# Recognition of a J domain-containing protein by a minibinder

The target is a J domain-containing protein from a Deltaproteobacteria bacterium.

Target sequence: MWCLQGDSSSPAGRDEVKERPNFGEIDAARKLLGLGEEATLEEIKGSYRRLSRKYHPDLCHEEKKACEEMMRKINWAYETLISYVRNYRFSFREEDVRRSDPEEPLRRFYRDWMWGKEAK

Starting binder sequence: QSDDEFTDEEYLMMAKYWYRMWLERNGIPEGEADEATVNRFLAYMTEINDFPPELAERFRAIYLG

Here is the predicted structure of the unmutated complex.
């Protein structure tokens, strides 16, 4: 059973993705997907595809019920992380964009204290 | 490679499994699902899984005829 399976008897159609998962849910979800404490969206999707191929009941090499249980967990984890990503408020301010860029320390190293100077 | 994008058949196989779980989560017996329910599920799949529109049409055909 999915831990996010709330009271969804509302009319036909609230197909609710959990709007803002808490840290405990996010941490459990990323661990289940075998992700570290940081991942790109593509890394999340790639892990999901890999695990889905391994545990999908029609493809798995283990007992079918065990694979079904694992697939339920994998789907919950993926939905949880995607919900986190989809509801993340990105800042477009320069300092925030520069801070989030994994290449930014290298760019600063090459450009030094002045805008036009580079160092190797 | 196991991380490669799903093939069309893999996407449909996963969508069928997602649909059963999604119906269960929403308390909808599979036999009672109607066109509106299928369309809502497909909208959900498009948002959360980037489900290809061509496959959405194939999925609709499976469940709505």
């Amino acid at each position: 059973m999915w831990c996010l399976q709330g009271d969804s008897s509302s009319p036909a159609g609230r197909d609710e993705v959990k709007e803002r998962p808490n840290f405990g849910e996010i941490d459990a979800a990323r661990k289940l997907l075998g992700l570290g404490e940081e991942a790109t969206l593509e890394e999340i999707k790639g892990s999901y595809r890999r695990l889905s191929r391994k545990y999908h009941p029609d493809l798995c090499h283990e007992e079918k019920k065990a694979c079904e249980e694992m697939m339920r967990k994998i789907n919950w984890a993926y939905e949880t992380l995607i919900s986190y990503v989809r509801n993340y408020r990105f800042s477009f301010r320069e300092e925030d964009v520069r801070r989030s860029d994994p290449e930014e320390p290298l760019r600063r190293f090459y450009r030094d204290w002045m805008w036009g100077k580079e160092a190797k | 490679q196991s991380d490669d994008e799903f093939t069309d058949e893999e996407y449909l196989m996963m969508a069928k499994y997602w649909y059963r779980m999604w119906l269960e989560r929403n308390g909808i017996p599979e036999g009672e699902a109607d066109e509106a329910t299928v369309n809502r599920f497909l909208a959900y799949m498009t948002e959360i899984n980037d489900f290809p529109p061509e496959l959405a049409e194939r999925f609709r055909a499976i469940y709505l005829g």

All structures and binding outcomes described here are computed predictions, and none has been measured.

## The N-terminal loop and the binder's helices

The first variant makes the substitutions Glu5Trp and Glu47Trp in the starting binder, the initial baseline. Glu5, in the N-terminal loop, forms a salt bridge with target Arg49, and Glu47, in helix 2, forms one with target Arg86. The pair is predicted to destabilize the complex. Trp47 packs against target Ile82 and Arg86, but both salt bridges disappear, along with some contacts of binder Ser2 and Asp3. The added bulk apparently cannot make up for these losses.

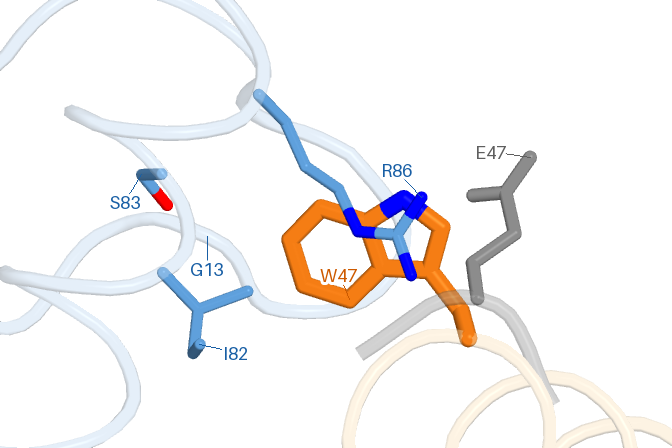
Glu47Trp near target Ile82 and Arg86, with the old side chain in gray, the new one in orange and target residues in blue. Dashes in these pictures mark polar contacts in a single prediction; a bond that most other predictions lack is treated as absent in the text.

Glu5Ile and Met13Asn alter the same loop salt bridge and a helix 1 methionine that rests on target His56 and Leu59. The modelled interaction gets much weaker, and the binder has no reliable placement. Losing a charge pair and putting a polar amide beside a leucine could both contribute.

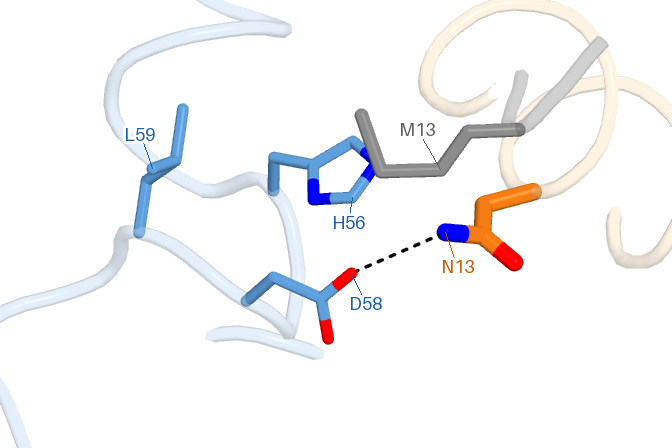
Met13Asn beside target His56, Asp58 and Leu59.

Met14Leu and Tyr17Asn both fall in helix 1. Met14 packs against target Ser52, His56 and Met71, while Tyr17 lies on target Pro57, Glu68 and Met71 and hydrogen-bonds to the Glu68 backbone. This variant is expected to be a weaker binder. Leu14 keeps the same partners, whereas Asn17 only grazes Pro57 and Met71, making the missing ring the likelier cause.

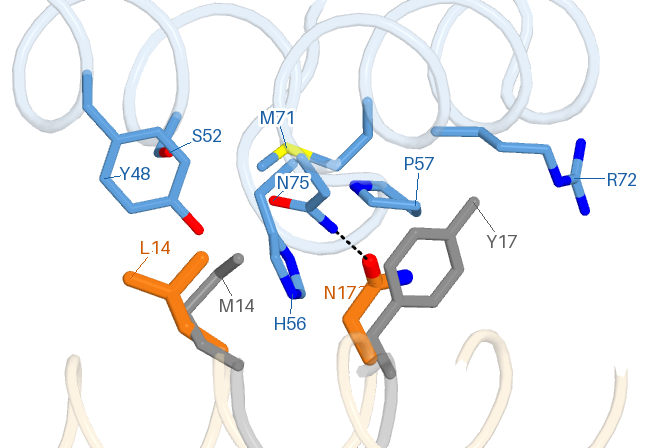
Tyr17Asn and Met14Leu among target Ser52, His56, Pro57 and Met71.

Asp3Tyr comes with Arg25Glu. In the loop, Asp3 packs on target Gly46, forms a salt bridge with target Arg50 and makes a backbone hydrogen bond to target Arg49; in helix 1, Arg25 pairs with target Glu79. Together the substitutions are predicted to destabilize the complex severely, and no dependable structure emerges. Both remove complementary charges, and Glu25 may also repel Glu79.

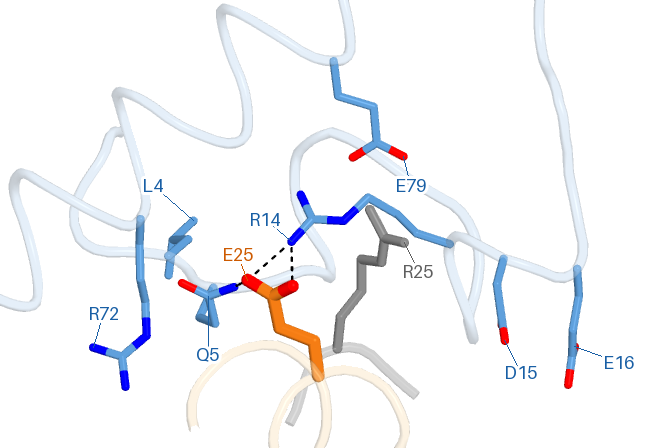
Arg25Glu with target residues including Asp15, Arg72 and Glu79.

Glu5Asp, made alone, shortens the side chain that reaches target Arg49 while keeping its charge. The modelled interaction gets weaker, and the binding geometry becomes uncertain. Charge alone seems insufficient here, perhaps because the carboxylate needs glutamate's extra methylene to meet the arginine.

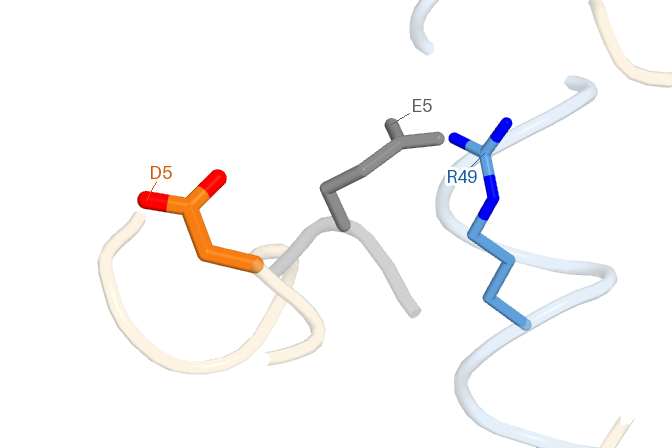
Glu5Asp next to target Arg49.

## The patch around target Pro57 and Met71

Asp3Pro replaces the loop's partner for target Arg50, and Tyr17Phe removes the hydroxyl from the ring lying on target Pro57 and Met71. A weaker binder is expected, with no trustworthy placement from which to read contacts. Proline lacks both a charge and a backbone NH, so it may disturb the loop, but this variant cannot separate the two changes. The starting design remains the baseline.

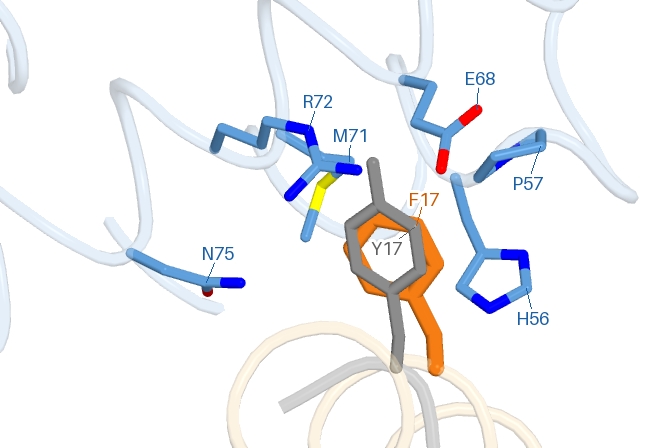
Tyr17Phe near target Pro57, Glu68 and Met71.

Tyr17Phe returns alongside Asn49His, which changes a helix 2 residue packed against target Tyr78. This combination is predicted to stabilize the complex, and both substitutions enter the baseline. Phe17 keeps the packing on target Pro57, Glu68 and Met71 without the hydrogen bond, while His49 touches target Tyr48 as well as Tyr78. The hydroxyl appears dispensable and the imidazole may add useful aromatic contact, though neither substitution can be credited alone.

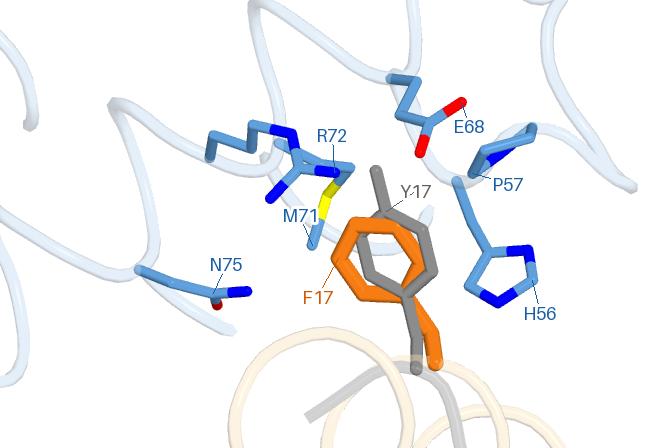
Tyr17Phe against target Pro57, Glu68, Met71 and Arg72.

## Around target Arg49, Arg50 and Arg53

Glu10Asp and Met21Ala shorten two helix 1 side chains. Glu10 forms a salt bridge with target Arg53, and Met21 packs on target Arg72. The modelled interaction weakens sharply and the binder's position is unresolved. The shorter residues may fail to reach the target, at either site or both.

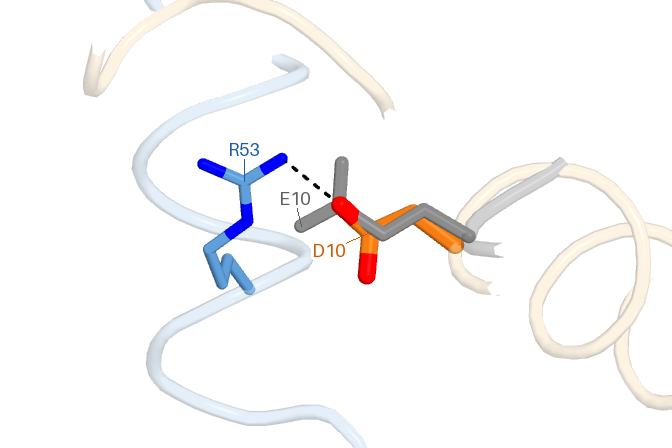
Glu10Asp beside target Arg53.

Ser2Pro changes a loop residue that packs on target Arg50 and makes backbone hydrogen bonds with it and with target Arg53. The predicted stability of the complex is essentially unchanged, so the baseline keeps serine. Pro2 preserves these contacts, which suggests that the main chain matters more here than the hydroxyl.

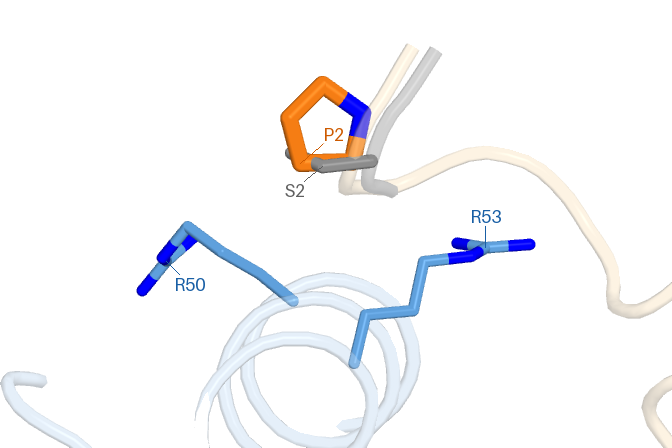
Ser2Pro near target Arg50 and Arg53.

Phe6Leu is paired with Glu10Arg. The loop's Phe6 lies against target Arg49 and Arg53, and Glu10 pairs with the latter. The result is expected to be a far weaker binder, without a credible bound structure. Arg10 would bring positive charge up to Arg53, while leucine lacks the flat face that suits packing against arginines.

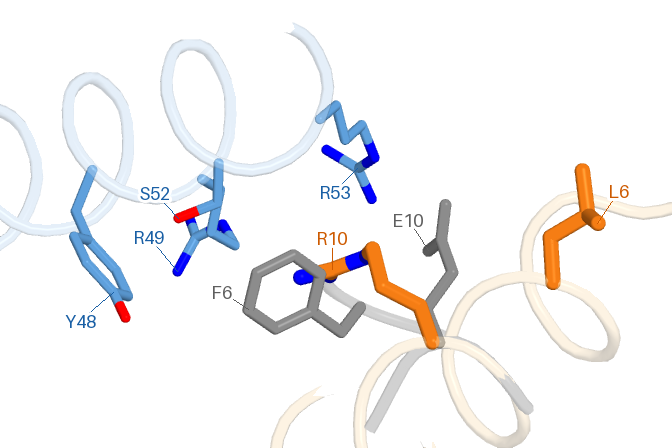
Phe6Leu and Glu10Arg, laid onto the earlier design's pose, with target Tyr48, Arg49, Ser52 and Arg53.

Glu10Met removes the acid facing target Arg53 but keeps a long, flexible side chain. The modelled interaction is about as strong as before, and the substitution is not retained. Met10 packs on target Ser52, Arg53 and Leu59, and binder Met13 gains a backbone hydrogen bond to target His56. These contacts apparently offset the lost salt bridge, so position 10 need not be acidic.

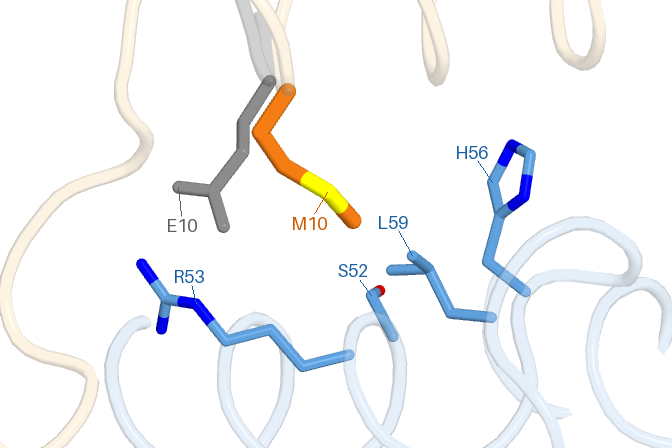
Glu10Met among target Ser52, Arg53, His56 and Leu59.

Phe6Asn and Tyr44Trp replace the ring against target Arg49 and Arg53 and a helix 2 tyrosine that hydrogen-bonds to target Glu79. They are predicted to destabilize the complex greatly, leaving its arrangement in doubt. Asparagine offers little packing surface, and tryptophan may be unable to reproduce the hydroxyl's bond.

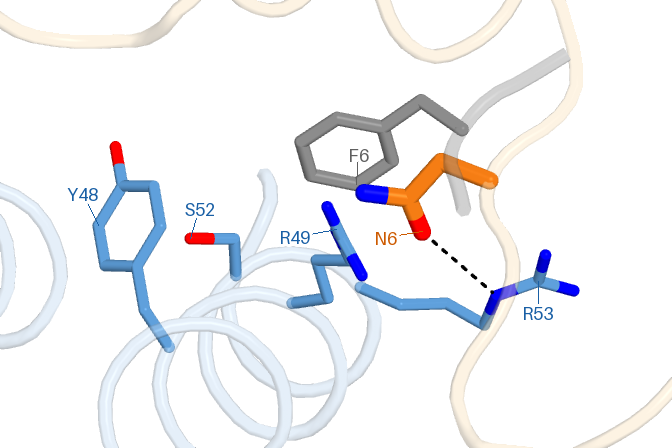
Phe6Asn near target Tyr48, Arg49, Ser52 and Arg53.

Ser2Pro and Asp3Pro together alter the stretch of loop that contacts target Gly46, Arg49, Arg50 and Arg53. The modelled interaction gets weaker. Neither proline holds a persistent contact, and binder Asp4 loses its backbone hydrogen bond to target Arg49. Since Ser2Pro alone is neutral, the cause is probably Asp3Pro or the stiffness of consecutive prolines.

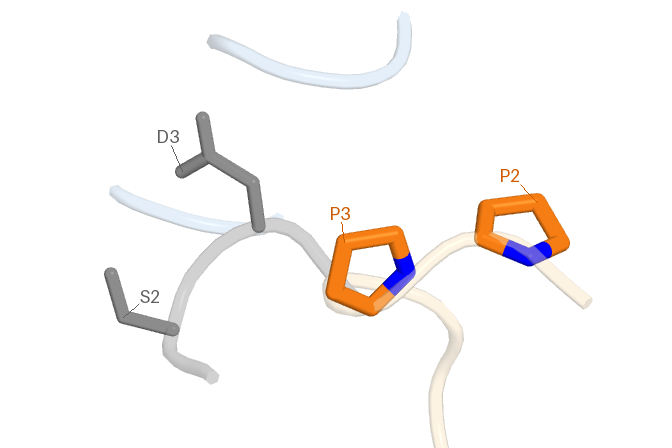
Asp3Pro and Ser2Pro, with the old binder laid onto the new pose and no target residue close enough to draw.

Phe6His, on its own, places a smaller, more polar ring where phenylalanine meets target Arg49 and Arg53. The variant is expected to be a much weaker binder, and it has no well-defined placement. Aromaticity alone seems inadequate; a sizeable nonpolar ring is probably needed, consistent with the leucine and asparagine variants.

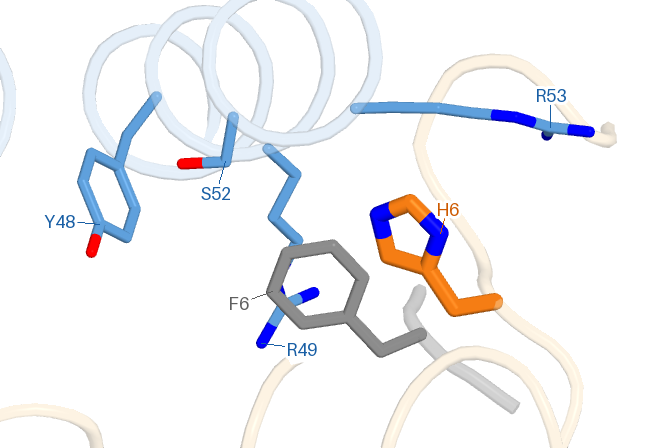
Phe6His near target Tyr48, Arg49, Ser52 and Arg53.

## Around target Arg72, Asn75 and Arg86

Met21Glu changes the residue packed on target Arg72, while Arg40Lys changes one with no lasting target contact in the baseline. The modelled interaction gets stronger, and both are carried forward. Glu21 keeps the packing and adds a salt bridge to Arg72, although binder Glu24 loses its own bridge to that arginine and binder Arg20 loses one to target Glu68. Binder Phe6, Met13 and Trp18 gain contacts, while Lys40 stays unengaged. An acid that both packs and pairs is a plausible explanation, but it is not tested alone.

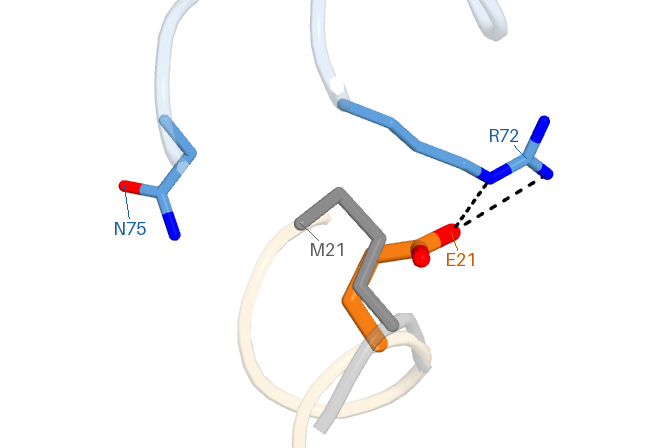
Met21Glu beside target Arg72 and Asn75.

Trp18Ile replaces a large helix 1 residue that hydrogen-bonds to target Tyr48 and packs on target Tyr48, Met71 and Asn75. It is predicted to stabilize the complex and joins the baseline. Ile18 touches only Asn75, and binder Tyr44 and Ile48 lose some packing. Meanwhile, binder Phe17 reaches target Arg72, and binder Arg20 regains its bridge to target Glu68 while coming close to the like-charged Arg72. The contacts do not clearly explain the gain; a smaller residue may let the helix settle more comfortably.

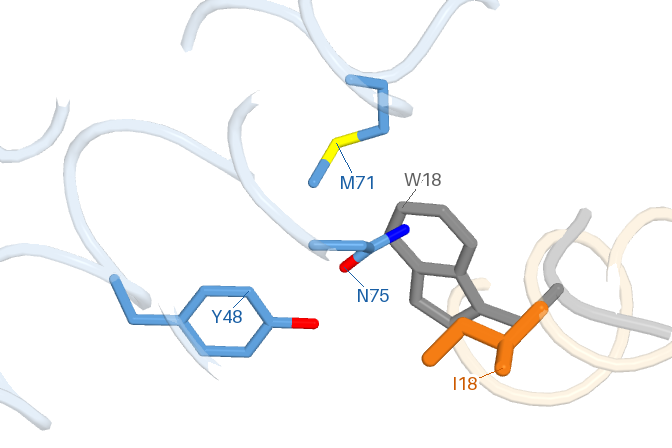
Trp18Ile near target Tyr48, Met71 and Asn75.

Glu47Tyr replaces the helix 2 acid that packs on target Arg86 and forms a salt bridge and a backbone hydrogen bond with it. Predicted stability stays about level, and the baseline keeps glutamate. Tyr47 retains the packing and backbone bond and also touches target Val17, while binder Asp50 takes over the salt bridge. Binder Tyr44 and Ile48 regain packing, but binder Arg20 and Arg25 lose their bridges, so gains and losses seem to cancel.

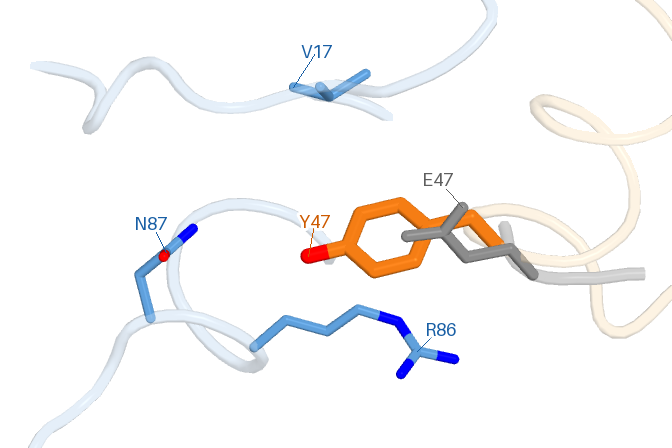
Glu47Tyr near target Val17, Arg86 and Asn87.

## The interface as a whole

The best design carries Tyr17Phe, Trp18Ile, Met21Glu, Arg40Lys and Asn49His. Its interface is modelled with confidence, and it is expected to be a far stronger binder than the starting design.

Final binder sequence: QSDDEFTDEEYLMMAKFIYREWLERNGIPEGEADEATVNKFLAYMTEIHDFPPELAERFRAIYLG

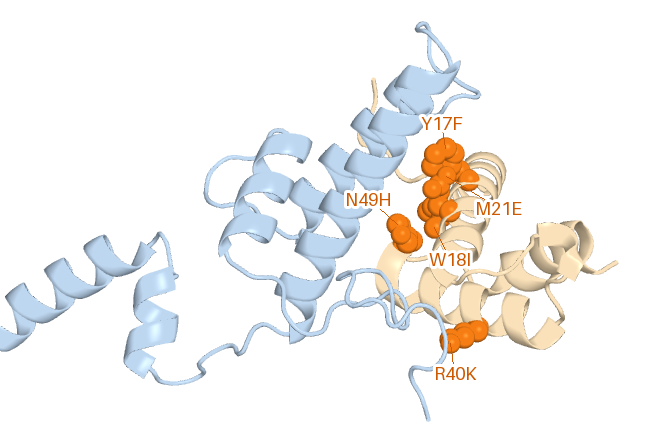
The final complex, with the target in pale blue, the binder in pale orange and side chains that differ from the start as orange spheres.

Against target Arg49, Arg50 and Arg53, the predictions favor an acidic binder loop around a nonpolar ring: Asp3, a full-length Glu5 and, above all, Phe6. Position 2 tolerates proline, and position 10 accepts either glutamate or methionine.

In the binder's helix 1, they favor nonpolar residues at positions 13 and 14, a ring at 17 over target Pro57 and Met71, isoleucine rather than tryptophan at 18, and glutamate at 21 facing target Arg72. They also favor keeping binder Arg25 and Tyr44 beside target Glu79, and histidine at 49 against target Tyr48 and Tyr78. Apart from position 18, these preferences rest on paired substitutions and are less certain. Position 47 accepts glutamate or tyrosine against target Arg86.

The changes to avoid, on the same predictions, are shortening or removing the acid at position 5 and replacing Phe6 with a smaller or more polar residue. Paired substitutions also argue against proline at 3, shorter residues at 10, 13, 17 and 21, and charge reversals that set like charges opposite each other.